# Nanobody mutations against a BolA-like protein

The target was a small BolA-like protein from Pseudomonadota. The site comprised a helix near its N-terminus, the following loop and the start of a strand. All structures and binding effects described here came from computation rather than measurement.

Target sequence: MTPTPEQIADMIRTHLPDADVEVRLYSGNDHFEMTVVSSAFIGKTRVAQHQMVYAALGEHMKQAIHALALKTAAPKE

Starting nanobody: EVQLVESGGGVVQPGGSLRLSCAASGFTISDYGTYWYRQAAGIERELIASIVYDVYIYYVDSVKGRFTISRDNSENTMYLQMNSLRAEDTGLYYCAAQPSGVTKGGGYWGQGTLVTVSS

The predicted pose of the binder on its target:
Amino acid sequence: MTPTPEQIADMIRTHLPDADVEVRLYSGNDHFEMTVVSSAFIGKTRVAQHQMVYAALGEHMKQAIHALALKTAAPKE
Amino acid sequence: EVQLVESGGGVVQPGGSLRLSCAASGFTISDYGTYWYRQAAGIERELIASIVYDVYIYYVDSVKGRFTISRDNSENTMYLQMNSLRAEDTGLYYCAAQPSGVTKGGGYWGQGTLVTVSS
């Protein structure tokens, strides 16, 4: 079952409560483009930031996500 | 006016249990992501448990298997059941709420309830 953009955002916000999440589905609704901005990313490497997002999506959701293009950033301050 | 009020904190021996409550007023708790944080002296506030849509649940590794987050939507209240408490669990425990699926501004915090785990 393919999650909606809102379900994905809620999964991410479960782990990262302050996150701003933009999600787009395309290519048969199993390819995702995602931008996640969170203060939890401050001082973290890009690899660590991406791992935090992957953890939020969990094992049971990885099979529904065929491909993910992910951008992460800390808030501009 | 929106309020979150924590209760249930206290002094407990290692290995003991406490149940924290977070009563919400001014909004419907089931429309929000809700969270427990804790803060020990000299340390930044740490997210320890989350419940969003009563389906998406997260625990930080240090509490996994010992703490259980839950909500009673008919009472507009969130809970944290804390079992097998350890000295390192000592701290001020806060509940928080953030709107789901909307702009990230405007989250709400409680004032905290103190938990002390001491022999």
């Amino acid at each position: 079952m393919t999650p909606t953009p809102e379900q994905i955002a809620d999964m991410i916000r479960t782990h990262l409560p302050d996150a701003d999440v933009e999600v787009r589905l395309y290519s048969g609704n199993d390819h995702f483009e995602m931008t996640v901005v969170s203060s939890a990313f401050i001082g973290k490497t890009r690899v660590a930031q991406h791992q935090m997002v992957y953890a939020a999506l969990g094992e049971h959701m990885k099979q529904a996500i065929h491909a993910l293009a992910l951008k992460t950033a800390a808030p501009k301050e | 006016e929106v309020q979150l009020v924590e209760s249930g904190g206290g002094v407990v021996q290692p290995g003991g249990s406490l149940r924290l409550s977070c009563a919400a007023s001014g909004f419907t708790i089931s429309d929000y992501g809700t969270y427990w944080y804790r803060q020990a002296a000299g340390i930044e506030r740490e997210l320890i448990a989350s419940i969003v849509y009563d389906v998406y649940i997260y625990y930080v590794d240090s509490v996994k298997g010992r703490f259980t987050i839950s909500r009673d939507n008919s009472e507009n209240t969130m809970y944290l059941q804390m079992n097998s408490l350890r000295a390192e669990d000592t701290g001020l425990y806060y509940c928080a709420a953030q709107p789901s699926g909307v702009t990230k501004g405007g989250g709400y915090w409680g004032q905290g309830t103190l938990v002390t785990v001491s022999s």

Numbering is sequential along each chain, not by an antibody scheme, and residues are the nanobody's unless marked as the target's. Each mutant was compared with its parent, the best design up to that point.

Initially, CDR2 covered the target helix: Val52, Tyr53, Tyr56 and Tyr58 lay across target Asp10, Met11, Thr14 and His15, while Ser50 hydrogen-bonded to the backbone of target Thr14. Tyr35 (CDR1), Leu47 (framework) and Gln98 (CDR3) gathered around target Pro17, and Lys104 (CDR3) met target Asp20.

## CDR2 on the helix, CDR3 alongside

The mutant p.Val52Tyr + p.Tyr53Asn was predicted to impair binding. Val52 had rested against target Asp10 and Thr14, and Tyr53 against that same aspartate. Tyrosine may have been too bulky at 52, but no reliable complex emerged to show this.

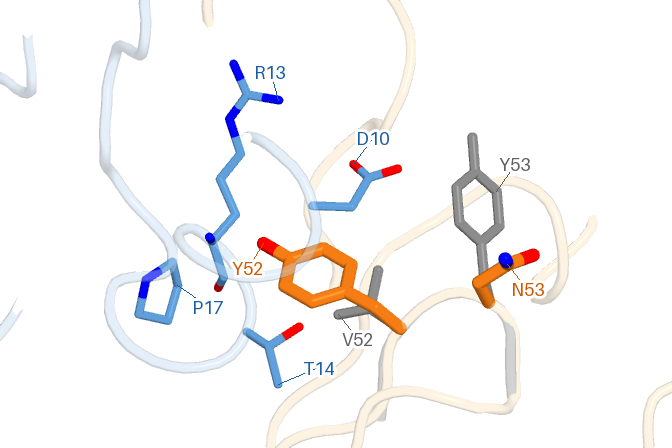
Mutations p.Val52Tyr + p.Tyr53Asn on the parent's pose near target Asp10 and Thr14, with old side chains gray, new ones orange and target residues blue. Dashes in these pictures mark polar contacts in a single prediction; a bond that most other predictions lack is treated as absent in the text.

With p.Val52Ile + p.Tyr53Ile + p.Tyr56Phe + p.Ser100Arg, predicted affinity fell. Three helix-facing side chains changed together, and a long cation replaced a serine that had grazed target Asp10 and Arg13. The binding mode became uncertain, leaving the cause open.

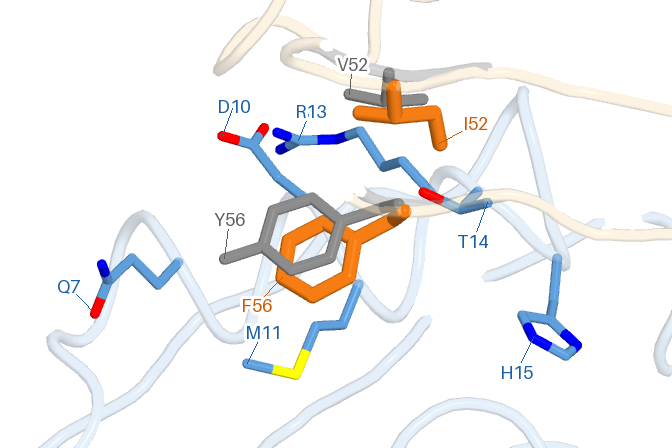
Mutations p.Val52Ile + p.Tyr56Phe on the parent's pose, near target Asp10, Met11 and Thr14.

The combination p.Val52Ala + p.Tyr53Pro + p.Ser100Trp + p.Lys104Gly was expected to reduce affinity. It removed side chains contacting target Asp10, Thr14 and Asp20, and could not be placed reliably. Proline may also have distorted CDR2.

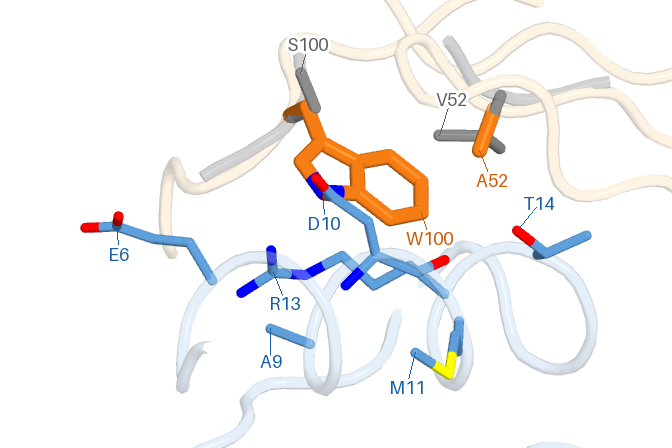
Mutations p.Val52Ala + p.Ser100Trp on the parent's pose, near target Asp10, Arg13 and Thr14.

Predicted affinity fell for p.Ser50His + p.Tyr53Asn + p.Tyr56Met, with no dependable pose. Little Ser50 had sat close enough to bond to the backbone of target Thr14, so histidine plausibly crowded the helix just as two aromatic rings were lost.

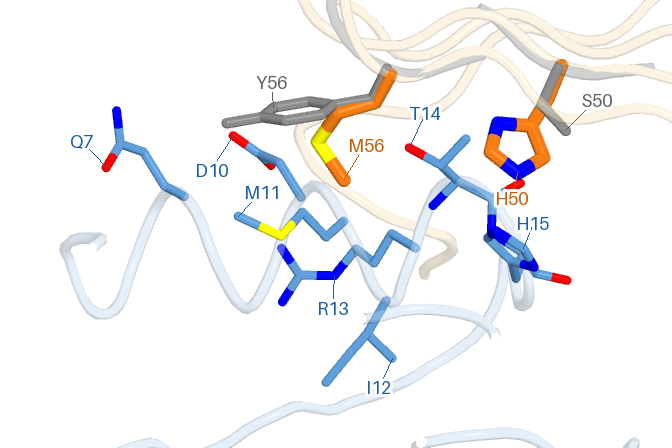
Mutations p.Ser50His + p.Tyr56Met on the parent's pose, near target Met11 and Thr14.

The pair p.Ile57Ser + p.Lys104Asn was predicted to impair binding. Ile57 had only brushed target Thr14, whereas Lys104 had lain against target Asp20. Losing a positive charge beside that acid may have mattered, although the new geometry was unresolved.

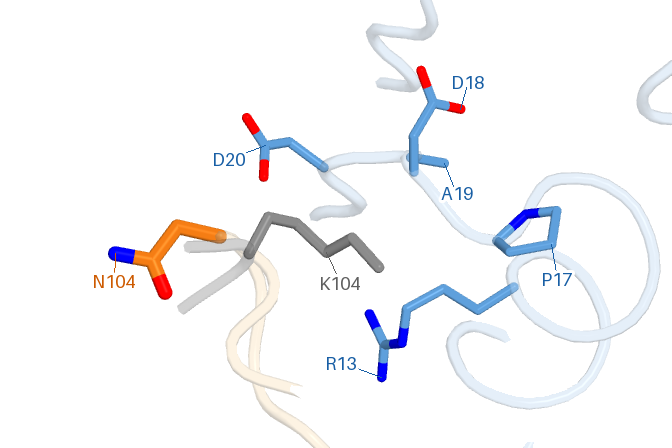
Mutation p.Lys104Asn, with target Arg13 and Pro17 through Asp20.

For p.Ser50Gly + p.Lys104Asn, predicted affinity fell and the pose was again uncertain. Besides losing the lysine, this mutant lacked the hydroxyl that had bonded to target Thr14. Neither loss was tested alone.

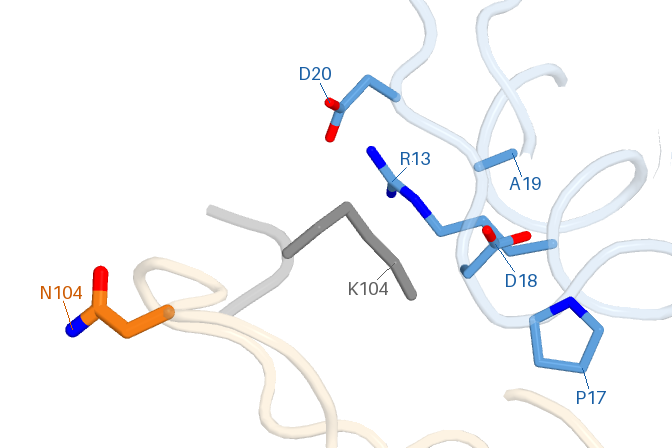
Mutation p.Lys104Asn on the parent's pose, near target Asp20.

## Around the target's loop and strand

The mutant p.Tyr35Ile + p.Val102Gly left predicted affinity about level and was not kept. Tyr35 had touched target Pro17 and bonded to the backbone of target Arg13. In a shifted pose, Ile35 met target Thr14, the Gly102 backbone bonded to target Glu6, and Leu47 and Ser50 switched to target His15. Gains apparently offset losses.

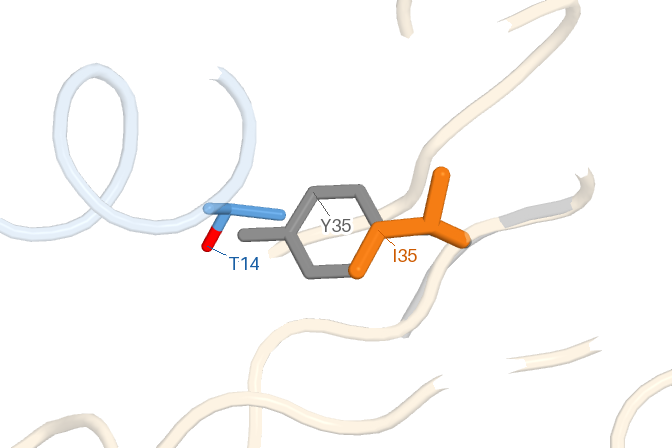
Mutation p.Tyr35Ile beside target Thr14, with the parent overlaid on the new pose.

The mutant p.Thr103Arg + p.Gly107Leu was predicted to improve binding and became the parent. Neither position had made steady contact before. Arg103 now formed a salt bridge with target Glu22, while its backbone bonded to target Arg13 and paired with the backbone of target Val21. Leu107 supplied a nonpolar partner for the ring of target Pro17. Either mutation, or both, could explain the gain.

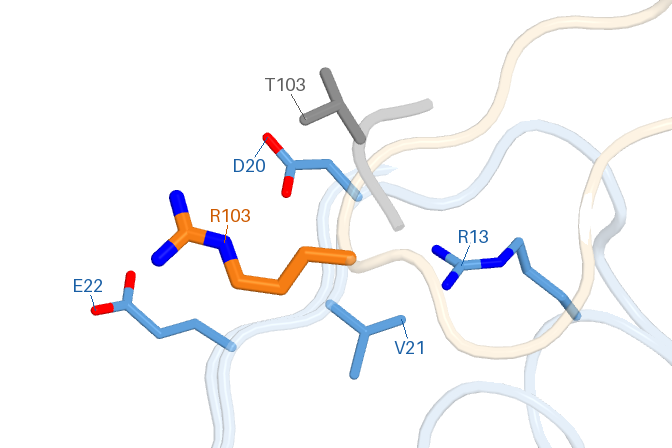
Mutation p.Thr103Arg near target Arg13, Val21 and Glu22, with the parent overlaid on the new pose.

The set p.Tyr53His + p.Tyr56Ile + p.Arg103His was expected to reduce affinity. His53 preserved the hydrogen bond that Tyr53 now made to target Asp10, but Ile56 lost touch with that aspartate. His103 gave up target Val21 and Glu22, suggesting a looser hold on the strand as well as the helix.

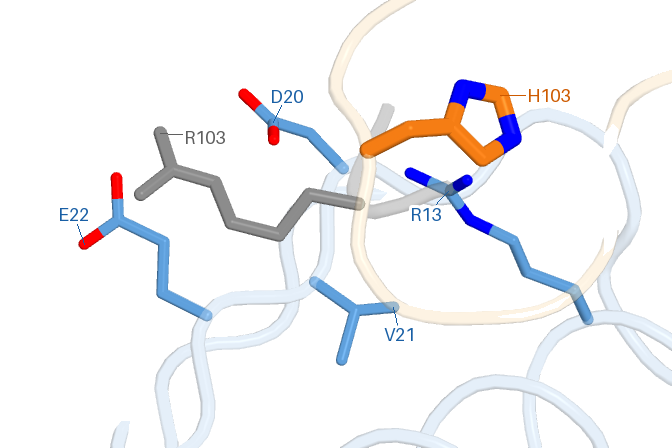
Mutation p.Arg103His, with target Arg13, Val21 and Glu22.

## The helix between CDR2 and CDR3

With p.Tyr53Gly + p.Tyr56Phe + p.Val102Thr, predicted affinity fell sharply. No trustworthy complex was obtained, but glycine left position 53 without a side chain to bond to target Asp10, and phenylalanine removed the hydroxyl from the helix-facing Tyr56.

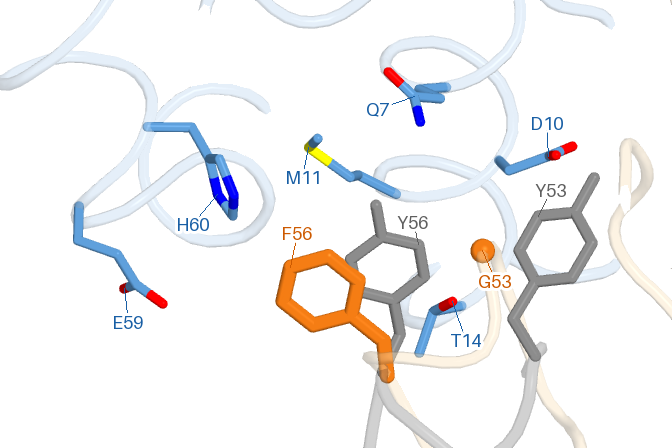
Mutations p.Tyr53Gly + p.Tyr56Phe, with target Asp10, Met11 and Thr14.

The combination p.Ser50Gly + p.Lys104Gln + p.Gly105Lys + p.Leu107Phe was predicted to impair binding. Phe107 still covered target Pro17, but Gly50 lost the bond to target Thr14, and neither Gln104 nor Lys105 found a steady partner. Arg103 also lost its backbone bonds, suggesting that CDR3 had been displaced.

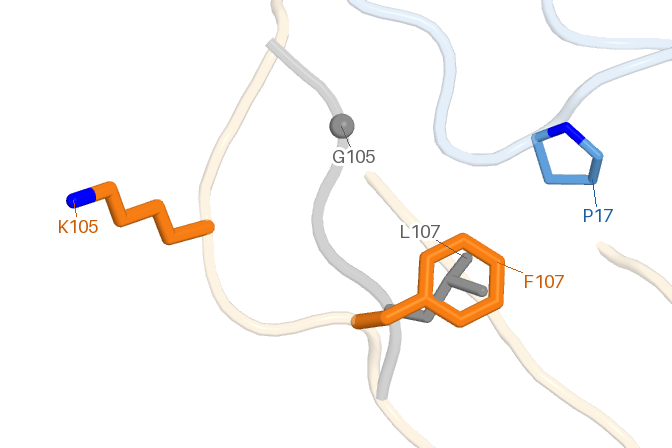
Mutations p.Gly105Lys + p.Leu107Phe and target Pro17, with the parent overlaid on the new pose.

The combination p.Tyr53Ser + p.Tyr58His + p.Val102Thr was expected to enhance affinity, and all three were carried forward. Ser53 kept the hydrogen bond to target Asp10 without a ring, and His58 still lay against target Thr14 and His15. Thr102, shaped like valine but bearing a hydroxyl, retained the backbone bond to target Arg13 and added a side-chain bond. That may have helped, though it had not been enough alongside Gly53 and Phe56.

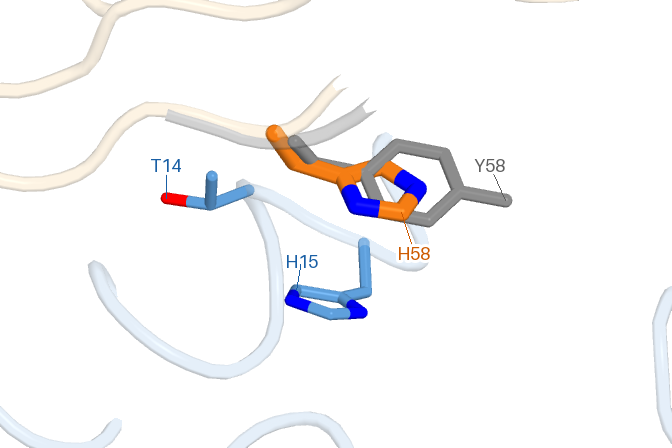
Mutation p.Tyr58His, with target Thr14 and His15.

Predicted affinity fell steeply for p.Ser50Asp + p.Tyr56Pro + p.Lys104Asn + p.Gly105Arg, which had no credible pose. Charged aspartate could not donate serine's hydrogen bond to target Thr14, proline removed the ring spanning the helix, and asparagine removed the charge beside target Asp20.

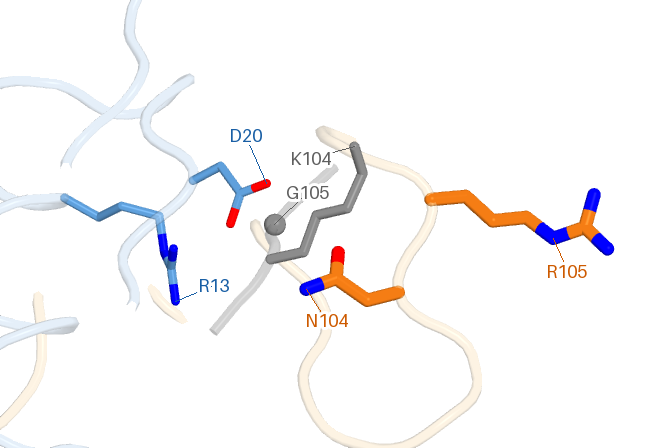
Mutations p.Lys104Asn + p.Gly105Arg on the parent's pose, near target Arg13 and Asp20.

## The base of CDR3 and its neighbours

The mutant p.Asp31Asn + p.Pro99Arg + p.Ser100Thr was predicted to impair binding severely. Asn31 stayed off the target, Arg99 skimmed target Arg13, Thr100 settled against target Asp10, and His58 left target Thr14. These modest changes did not explain so large a drop; perhaps Pro99 had supported the loop's shape.

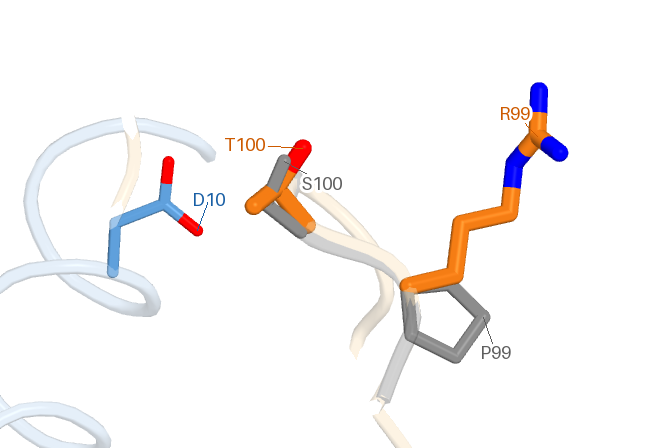
Mutations p.Pro99Arg + p.Ser100Thr, with target Asp10.

The set p.Gln98Val + p.Ser100Thr + p.Arg103Thr was expected to reduce affinity greatly. Val98 touched target Arg13 but could not reproduce glutamine's bond to the backbone of target Pro17. Thr100 contacted target Asp10 while Ser53 and Tyr56 let go of it. Thr103 kept the backbone bonds and new packing appeared elsewhere, apparently without compensating.

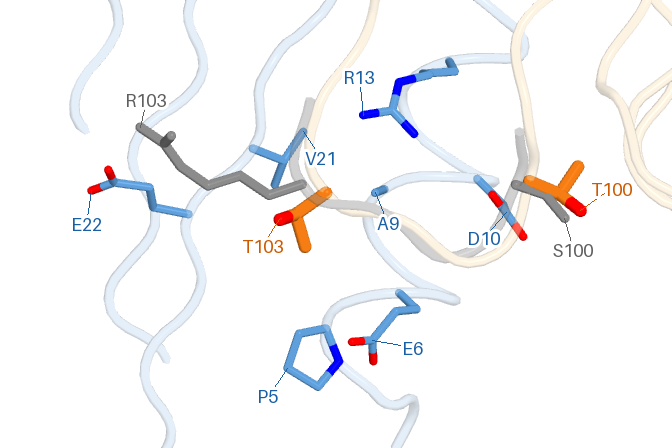
Mutations p.Ser100Thr + p.Arg103Thr, with target Pro5, Asp10, Arg13 and Val21.

With p.Tyr56Phe + p.His58Ser + p.Gly101Asn, predicted affinity fell a long way, and no pose was convincing. Serine removed the ring beside target His15. Gly101 had bonded to target Asp10 through its backbone, a close approach that a side chain might obstruct.

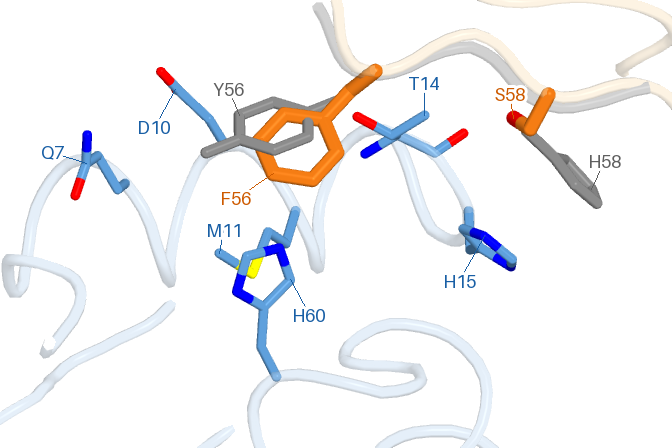
Mutations p.Tyr56Phe + p.His58Ser on the parent's pose, near target Met11, Thr14 and His15.

With p.Thr34Met + p.Gln98Asn + p.Ser100Thr + p.Gly106Thr, predicted affinity rose, and the mutations were kept. Asn98 preserved the bond to the backbone of target Pro17. Met34 made no steady contact, and Thr100 and Thr106 only grazed the target, so the benefit was probably indirect. Tyr37 reached target Pro17, and the backbones of Lys104 and Gly105 bonded to target Arg13 and Ala19 respectively, although Tyr35 lost its hydrogen bond.

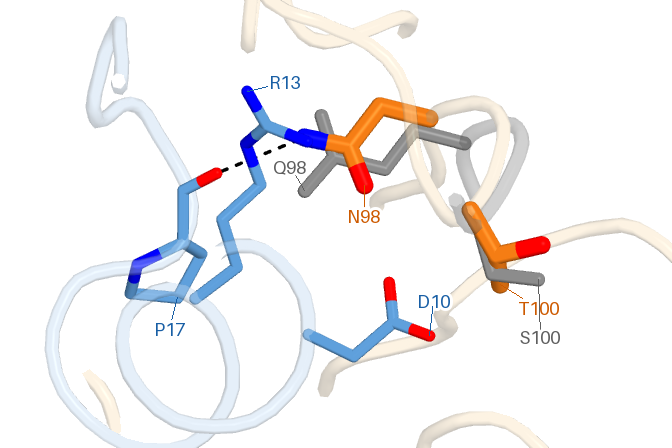
Mutations p.Gln98Asn + p.Ser100Thr, with target Asp10, Arg13 and Pro17.

## The whole interface

That mutant was the best overall, with predicted binding far better than the starting nanobody's.

Final sequence: EVQLVESGGGVVQPGGSLRLSCAASGFTISDYGMYWYRQAAGIERELIASIVSDVYIHYVDSVKGRFTISRDNSENTMYLQMNSLRAEDTGLYYCAANPTGTRKGTLYWGQGTLVTVSS

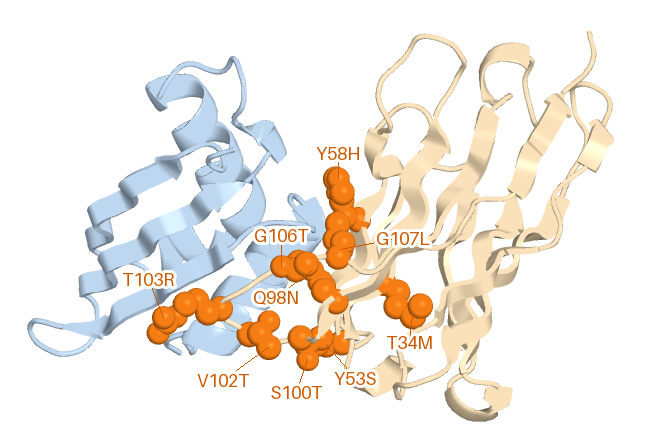
The final complex, with the target pale blue, the nanobody pale orange and side chains differing from the start as orange spheres.

Along the target helix, the predictions favored small hydrogen-bond donors at 50 and 53, for target Thr14 and Asp10 respectively, with compact Val52, Tyr56 and a ring at 58 providing packing. Around target Pro17, they favored aromatic or aliphatic side chains at 35, 37, 47 and 107, plus an amide at 98.

In CDR3, they favored a stretch from 101 to 105 able to hydrogen-bond through its backbone, with glycine at both ends. Its side chains offered a hydroxyl at 102 for target Arg13, and positive charges at 103 and 104 beside target Glu22 and Asp20.

Every mutant replacing Ser50, Val52, Tyr56 or Lys104 had lower predicted affinity, as did those replacing Pro99, Gly101 or Gly105. The predictions therefore favored leaving these alone, though the mutations always came in groups and no single residue was shown to be essential.